# Editing a nanobody against a Pontiella MPN domain-containing protein

The chemical problem at this site was its mixed surface. On this MPN domain-containing protein from Pontiella, leucines and isoleucines lay among acidic, basic and polar residues, across loops, strands and helices. Covering greasy side chains generally pays, but burying a polar group costs energy unless something replaces the water it loses.

All structures and binding changes here came from a computational model of the interface, and none was measured.

Target sequence: MVLRLETELMVRESEIDGTLITSPEHVENCLGELKSAAQECFCLLAINAKQRLIEKHIVSLGTLTSALVHPREVFRCLLMCSAASVILVHNHPSGDPAPSAEDIKITRQLVSAGEIMGIKVLDHVILGETALSLREAGLVKF

Starting nanobody (VHH): QVQLVESGGGLVQVGGSLRLSCVVSGSVSSTEIMGWYRQAPGKRREMVADITSSGSTYYAGSVKGRFTISRDNAKKTSYLQMNNVKPEDTGVYYCRLGGYLGYWGQGTQVTVSS

Folding the sequences together gives this model.
């Protein structure tokens, strides 16, 4: 579970609030600082019904596991800000954006939960030296 | 299948005006955002303007006050009125329909000359 205080400190509405996100490259530009982070960070880009970015949330710090990135916690964050859809983002400090088996597993779980909750998971973008979109790569069906 | 067709591009003198149009055909939600983006040689594609189905607009700082986006929901058309154009407005202008899972047009060239 990401610490609540840290989550509140990491969410800044003023710089990117209301932005329309149209590509994995735009995601990379919005969260470029994650590419240089020393540890894995799992982030949510919460998008409203008008397709505007409304919040960025850091959900987890450290190696991605289903215990740390549980649908219950992800969707609690998204419901609290009234998100209609979400883009999942995390970085690989190694620089290699290729997904691990756990990355794929977590992504599929969140996609399924999103279908039930009515909050569509649009993509999962992994930030290394370059950005890799799991949707564009065909690695997960969204 | 959804198709986006831009028109109205071309050569325009500095300080002049040009109006771009984008017609959407096919089955599309009436709630989709319509927008205009541009790409100058050697640069990334950047947002110029967008407009919601209810008419709310958003502009890049570099064009605010000079460009106006509008739409006609019945005709599935968006318009970009470009006034007081500058050399830095030169580029290929792309129509966009929707957000992350949206569609692009083929683009129309706008060239600003002195």
């Amino acid at each position: 579970m990401v610490l609540r205080l840290e989550t509140e400190l990491m969410v800044r509405e003023s710089e990117i609030d209301g932005t329309l996100i149209t590509s994995p490259e735009h995601v990379e530009n919005c969260l470029g600082e994650l590419k240089s982070a020393a540890q894995e960070c799992f982030c949510l880009l919460a998008i409203n019904a008008k397709q505007r970015l409304i919040e960025k949330h850091i959900v987890s710090l450290g190696t991605l596991t289903s215990a740390l990135v549980h649908p219950r916690e992800v969707f609690r964050c998204l419901l609290m800000c009234s998100a209609a859809s979400v883009i999942l983002v995390h970085n690989h400090p190694s620089g290699d954006p290729a997904p691990s088996a756990e990355d794929i597993k977590i992504t599929r779980q969140l996609v399924s939960a999103g279908e039930i909750m009515g909050i569509k998971v649009l993509d999962h973008v992994i930030l290394g030296e370059t950005a890799l979109s799991l949707r564009e790569a065909g690695l997960v069906k969204f | 299948q959804v198709q986006l067709v831009e028109s109205g591009g071309g050569l325009v003198q500095v300080g002049g005006s040009l109006r771009l149009s984008c017609v959407v055909s096919g089955s599309v939600s009436s709630t989709e955002i319509m927008g205009w983006y541009r790409q100058a040689p050697g640069k990334r594609r950047e947002m110029v303007a967008d407009i919601t189905s209810s008419g709310s607009t958003y502009y890049a700082g570099s064009v605010k006050g000079r460009f106006t986006i509008s739409r006609d929901n019945a005709k599935k058309t968006s318009y970009l009125q470009m006034n007081n154009v500058k050399p830095e407005d030169t580029g290929v202008y792309y129509c966009r329909l929707g957000g992350y899972l949206g569609y692009w047009g083929q683009g129309t060239q706008v060239t600003v000359s002195s």

Numbering runs sequentially along each chain, with no antibody scheme applied. Every edit was made in the binder, on the best design so far.

## Ile33Val/Gly99Pro

Ile33 in CDR1 rested against target Leu20, and Gly99 in CDR3 made a backbone hydrogen bond to target Gln51. With both edits in place, predicted binding was far weaker than for the starting design.

The model found no reliable pose. Proline restricts the backbone and lacks an amide hydrogen, which may have disturbed CDR3, but the shorter valine could also have contributed.

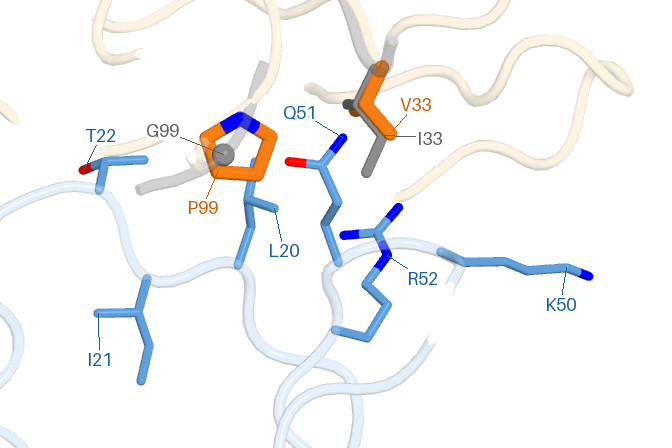
Ile33Val/Gly99Pro overlaid on the earlier pose near target Leu20 and Gln51, with old side chains gray, new ones orange and target residues blue. The close-ups each come from a single predicted structure, whose polar contacts are dashed; the discussion ignores those that don't recur across predictions.

## Asp50Trp/Tyr100Leu

Asp50 in CDR2 formed a salt bridge with target Arg52. Tyr100 in CDR3 lay against the target's Ile21 to Pro24 stretch, Ile87, Leu122 and Asp123, hydrogen bonding to Asp123 and, backbone to backbone, to Ile21. The pair of edits was predicted to reduce affinity sharply.

No convincing complex emerged. The mutant gave up a charge pair and a well-surrounded aromatic ring together, and either loss might have been enough.

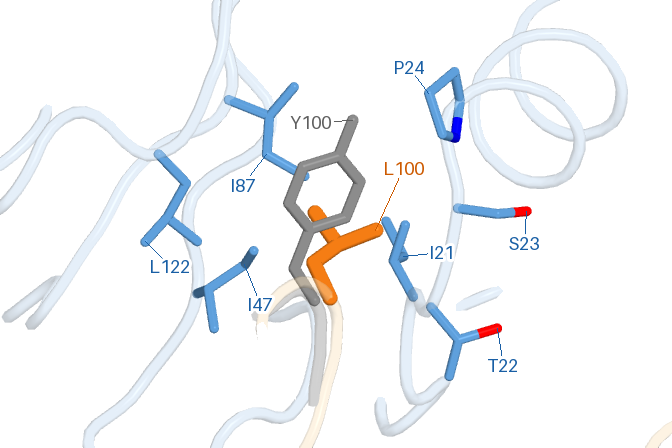
Tyr100Leu overlaid on the earlier pose, with target Ile21, Pro24, Ile87 and Leu122.

## Tyr100Asp

This edit changed only the tyrosine that reached target Ile87, Leu122 and Asp123. The predicted affinity was severely compromised.

The mutant could not be placed with confidence. Aspartate is probably too short to fill the ring's space, and it would bring negative charge near hydrophobic residues and the target's own Asp123.

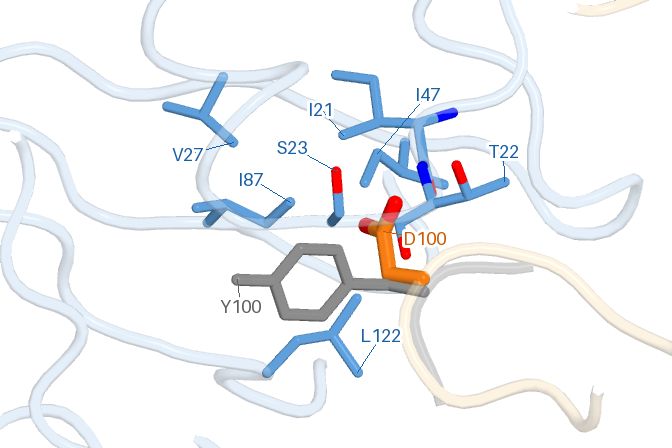
Tyr100Asp overlaid on the earlier pose, with target Ile21, Ile87 and Leu122.

## Thr52Pro/Gly98Ser

Binder Thr52 in CDR2 only grazed target Arg52, while Gly98 in CDR3 brushed target Leu20 and Gln51. The computed binding outlook was strongly negative.

There was no dependable pose, and such light contacts did not explain so large a loss. Both edits change backbone preferences, so an altered loop shape was one possibility.

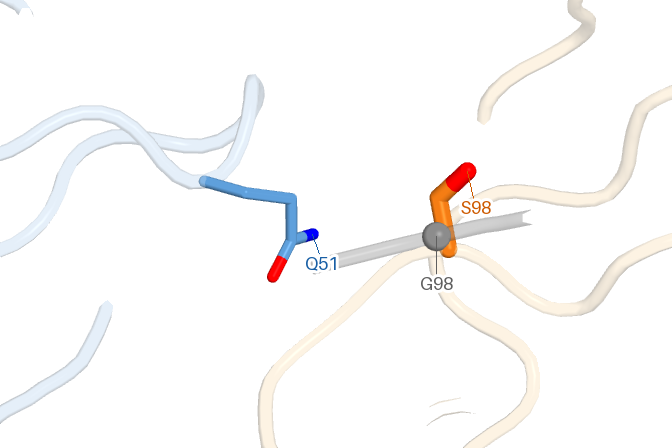
Gly98Ser beside target Gln51.

## Tyr58His

Tyr58 in CDR2 made only marginal contact with target Arg52. With histidine there, modelled binding was about the same as for the best design so far.

His58 packed against target Asp17 and Arg52, but binder Arg96 lost its hydrogen bond to the backbone of target Thr22. The gain and loss may have cancelled. The edit was not kept.

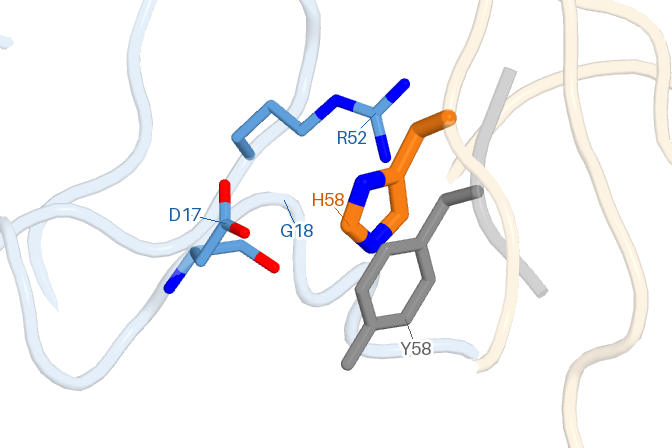
Tyr58His with target Asp17, Gly18 and Arg52.

## Tyr100Glu

Glutamate replaced the tyrosine that packed along target Ile21 to Pro24 and hydrogen bonded to Asp123. This was predicted to lower affinity greatly.

The model settled on no credible arrangement. Extra reach over aspartate did not help, which suggested that an acid of either length was a poor substitute for the ring.

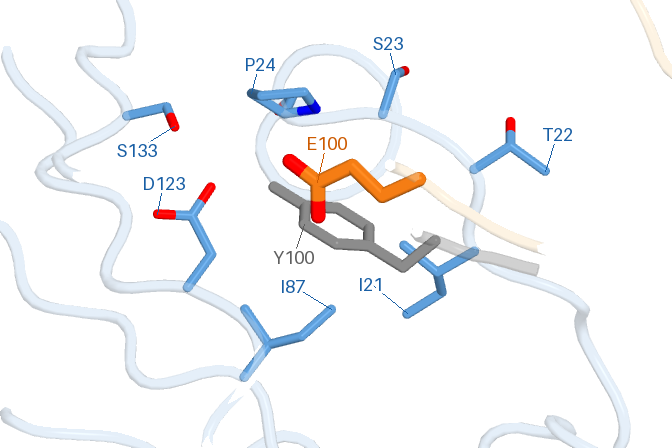
Tyr100Glu overlaid on the earlier pose, with target Pro24, Ile87 and Asp123.

## Ile33His/Tyr100Asn

These edits replaced the isoleucine on target Leu20 and the tyrosine beside target Ile87 and Leu122. Computed affinity was badly compromised.

The binding mode was left unresolved. Asparagine is neutral, so the loss here could hardly be blamed on an added acid. Missing ring packing was a plausible cause, though His33 confounded the comparison.

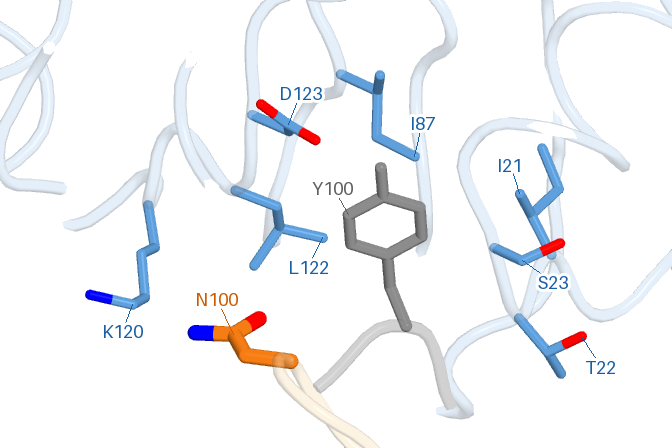
Tyr100Asn overlaid on the earlier pose, with target Ile21, Leu122 and Asp123.

## Gly99Glu

Gly99 had met target Gln51 through a backbone hydrogen bond. The predicted outlook for binding was negative, though less drastically than for the Tyr100 edits.

Glu99 packed on Gln51 instead. Binder Tyr100 lost its backbone bond to target Ile21, and binder Leu101 left Leu122, gaining a backbone bond to Thr22 and contacts with Pro24 and Glu136. Adding a side chain seemed to shift CDR3 along the target, and the new contacts apparently did not repay the lost ones.

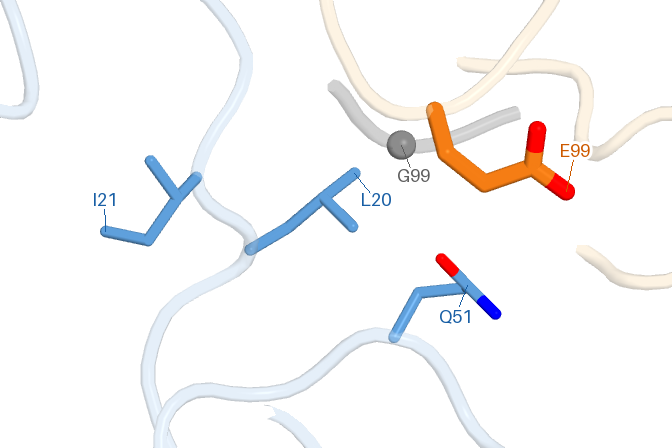
Gly99Glu with target Leu20, Ile21 and Gln51.

## Tyr100Met/Leu101Trp

Next to Tyr100 and its contacts around target Ile21, CDR3 residue Leu101 leaned on target Leu122 and Arg135. With methionine and tryptophan in their places, binding was expected to be much weaker.

No trustworthy pose was obtained. Methionine is hydrophobic but lacks tyrosine's flat ring and hydroxyl, and tryptophan may have crowded the neighboring space. Their effects could not be separated.

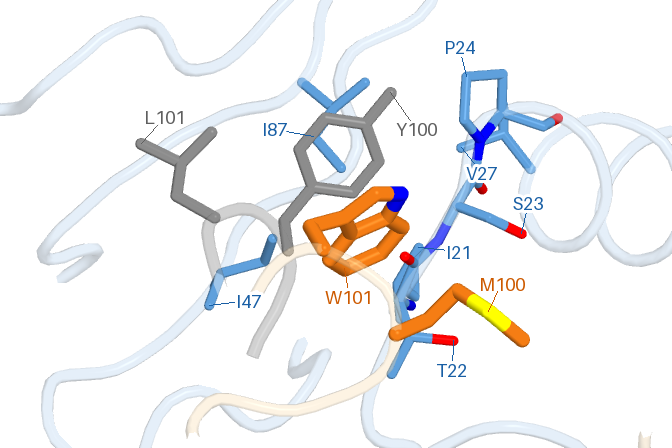
Tyr100Met/Leu101Trp overlaid on the earlier pose, with target Ile21, Pro24, Val27 and Ile87.

## Arg96Asn

Arg96 in CDR3 lay against target Thr22 and hydrogen bonded to its backbone. Asparagine was predicted to cut affinity substantially.

The model could not position this mutant reliably. Asparagine can donate hydrogen bonds but probably fell short of Thr22. Since Tyr58His had lost the same bond at little net cost, arginine's packing or charge may have mattered too.

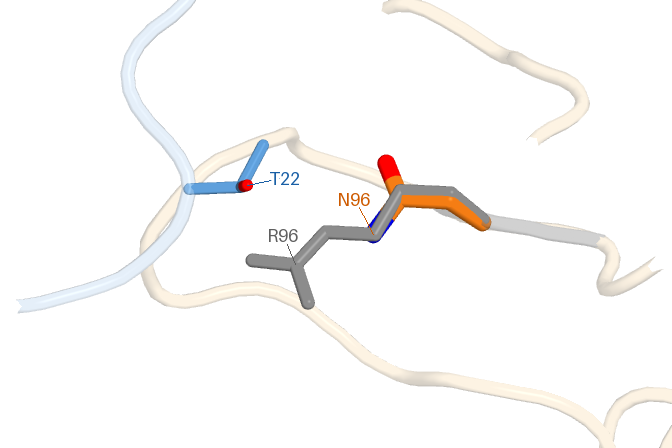
Arg96Asn overlaid on the earlier pose, with target Thr22.

## Asp50Ala

This edit changed only the aspartate paired with target Arg52. Modelled affinity was heavily compromised.

No well-defined complex remained. Alanine adds no bulk, so the likeliest explanation was the loss of the carboxylate that balanced the arginine.

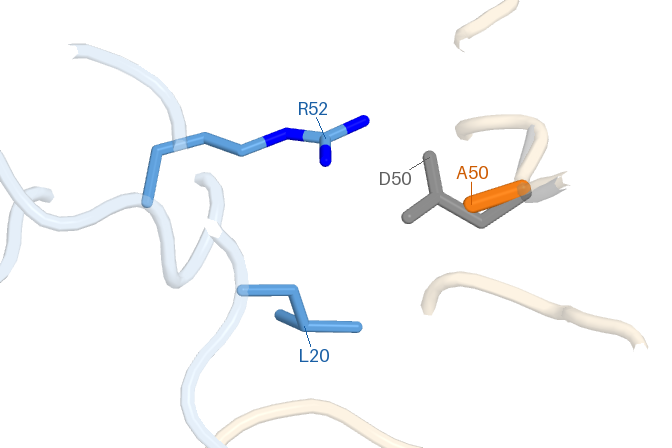
Asp50Ala overlaid on the earlier pose, with target Leu20 and Arg52.

## Ile33Pro

Ile33 had packed against target Leu20. The computed binding outlook for proline there was positive.

Pro33 kept the Leu20 contact and added one with Gln51, while binder Asp50 now also packed on Leu20. The compact ring may have let the surfaces sit closer, or steadied CDR1. This mutant became the best design so far, and Pro33 was carried forward.

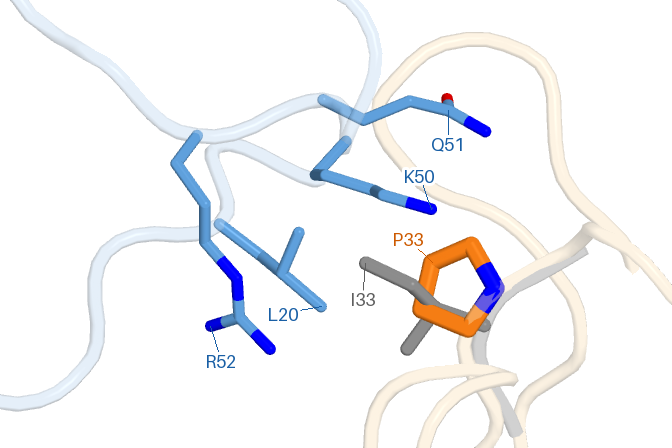
Ile33Pro with target Leu20, Lys50, Gln51 and Arg52.

## Tyr58Leu/Gly99His

In the Pro33 design, Tyr58 packed on target Arg52, and Gly99 still made its backbone bond to target Gln51. With these edits, predicted binding was far weaker than for the best design so far.

The pose became uncertain. Trouble from a side chain at position 99 would fit the Gly99Glu result, but losing the aromatic ring beside Arg52 could have added to it.

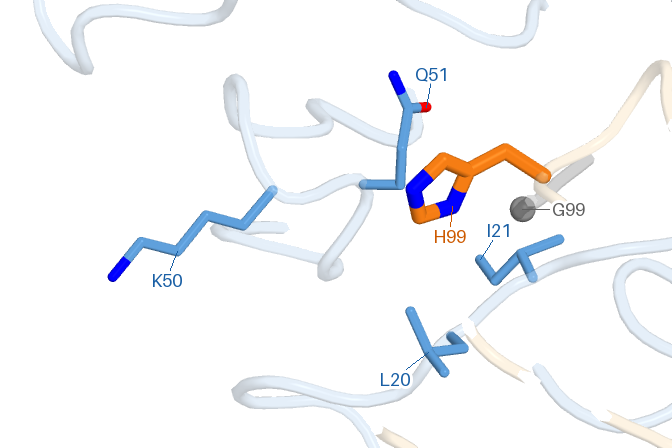
Gly99His with target Leu20, Ile21 and Gln51.

## Pro33Tyr/Arg96Ser

Pro33 sat against target Leu20 and Gln51, and Arg96 held on to target Thr22. Together, the edits were predicted to reduce affinity by a wide margin.

No pose could be trusted. Shortening Arg96 had already been costly by itself, so this mutant said little about whether tyrosine could fit at position 33.

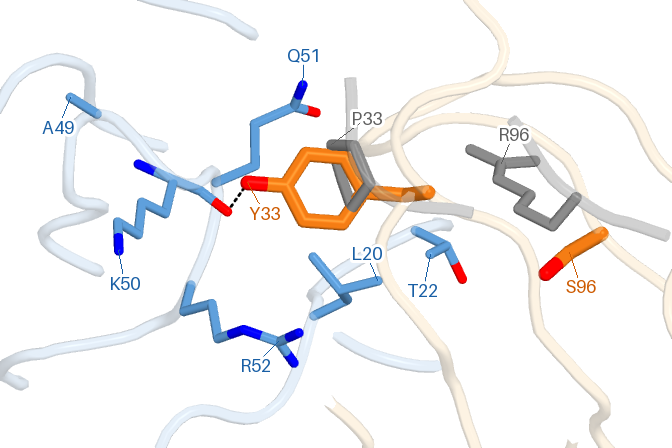
Pro33Tyr/Arg96Ser with target Leu20, Thr22 and Gln51.

## Asp50Ser

Asp50 now touched target Leu20 as well as forming its salt bridge with Arg52. With serine, predicted affinity was greatly compromised.

The model gave no reliable placement. A hydroxyl did not rescue what alanine had lost, suggesting that the position needed aspartate's charge or reach beyond simple polarity.

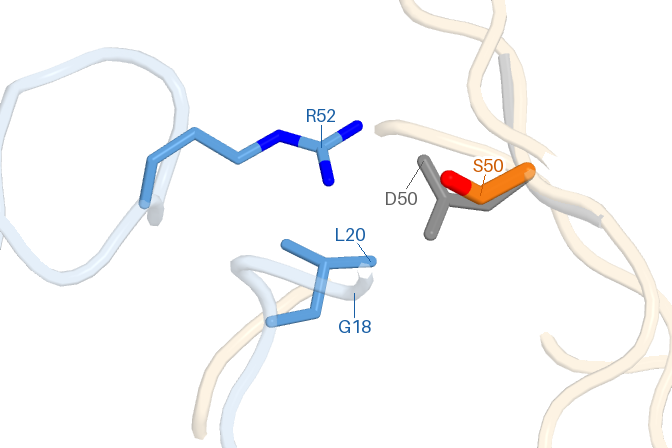
Asp50Ser overlaid on the earlier pose, with target Gly18, Leu20 and Arg52.

## Thr52Asn/Leu101Ile

Binder Thr52 scarcely reached target Arg52, and Leu101 packed on target Leu122 and Arg135. The modelled binding outlook was positive relative to the Pro33 design.

Asn52 hydrogen bonded to target Arg52, and binder Tyr58 gained a hydrogen bond to target Asp17. Ile101 kept the Arg135 contact but not the one with Leu122. The added polar bonds were a plausible source of the gain, although neither edit was tested alone. Both were kept.

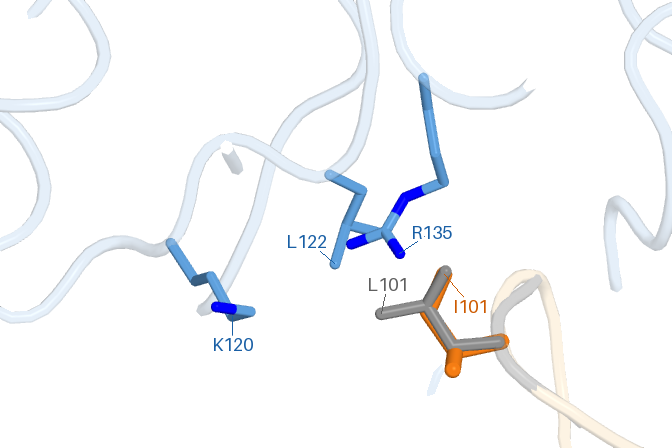
Leu101Ile with target Lys120, Leu122 and Arg135.

## The resulting design

The best design overall was Ile33Pro/Thr52Asn/Leu101Ile, predicted to bind far better than the start, with a moderately confident interface. In that model, binder Glu32 also hydrogen bonded to target Gln51.

Final sequence: QVQLVESGGGLVQVGGSLRLSCVVSGSVSSTEPMGWYRQAPGKRREMVADINSSGSTYYAGSVKGRFTISRDNAKKTSYLQMNNVKPEDTGVYYCRLGGYIGYWGQGTQVTVSS

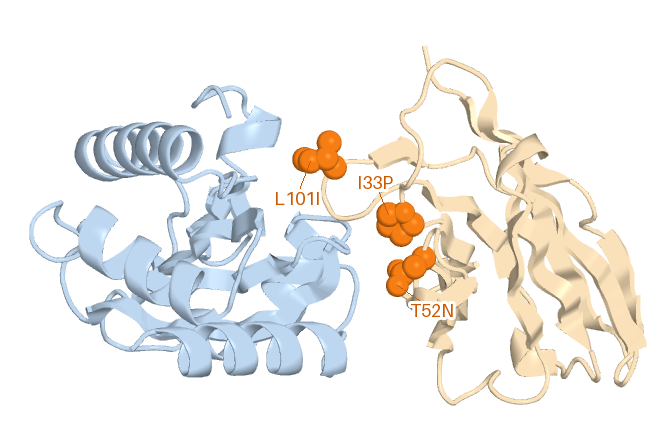
The whole final complex, with the target pale blue, the binder pale orange and side chains that differ from the start as orange spheres.

## What this target wants from a binder

The predictions favored keeping tyrosine at binder position 100, among target Ile21 to Pro24, Ile87, Leu122 and Asp123. They also favored aspartate at 50 opposite target Arg52, a long arginine at 96 against Thr22, and glycine at 99 beside Gln51. Framework Arg44 and Trp104 contacted target Asn29 and Thr22 but were never varied.

Predicted gains came around these anchors, from a compact proline at 33 against Leu20 and Gln51, and from asparagine at 52 combined with isoleucine at 101. Position 58 tolerated either tyrosine or histidine.

The model argued against acids at 100, neutral replacements at 50, shorter side chains at 96 and added bulk at 99. Edits tried only in losing pairs remained unresolved individually.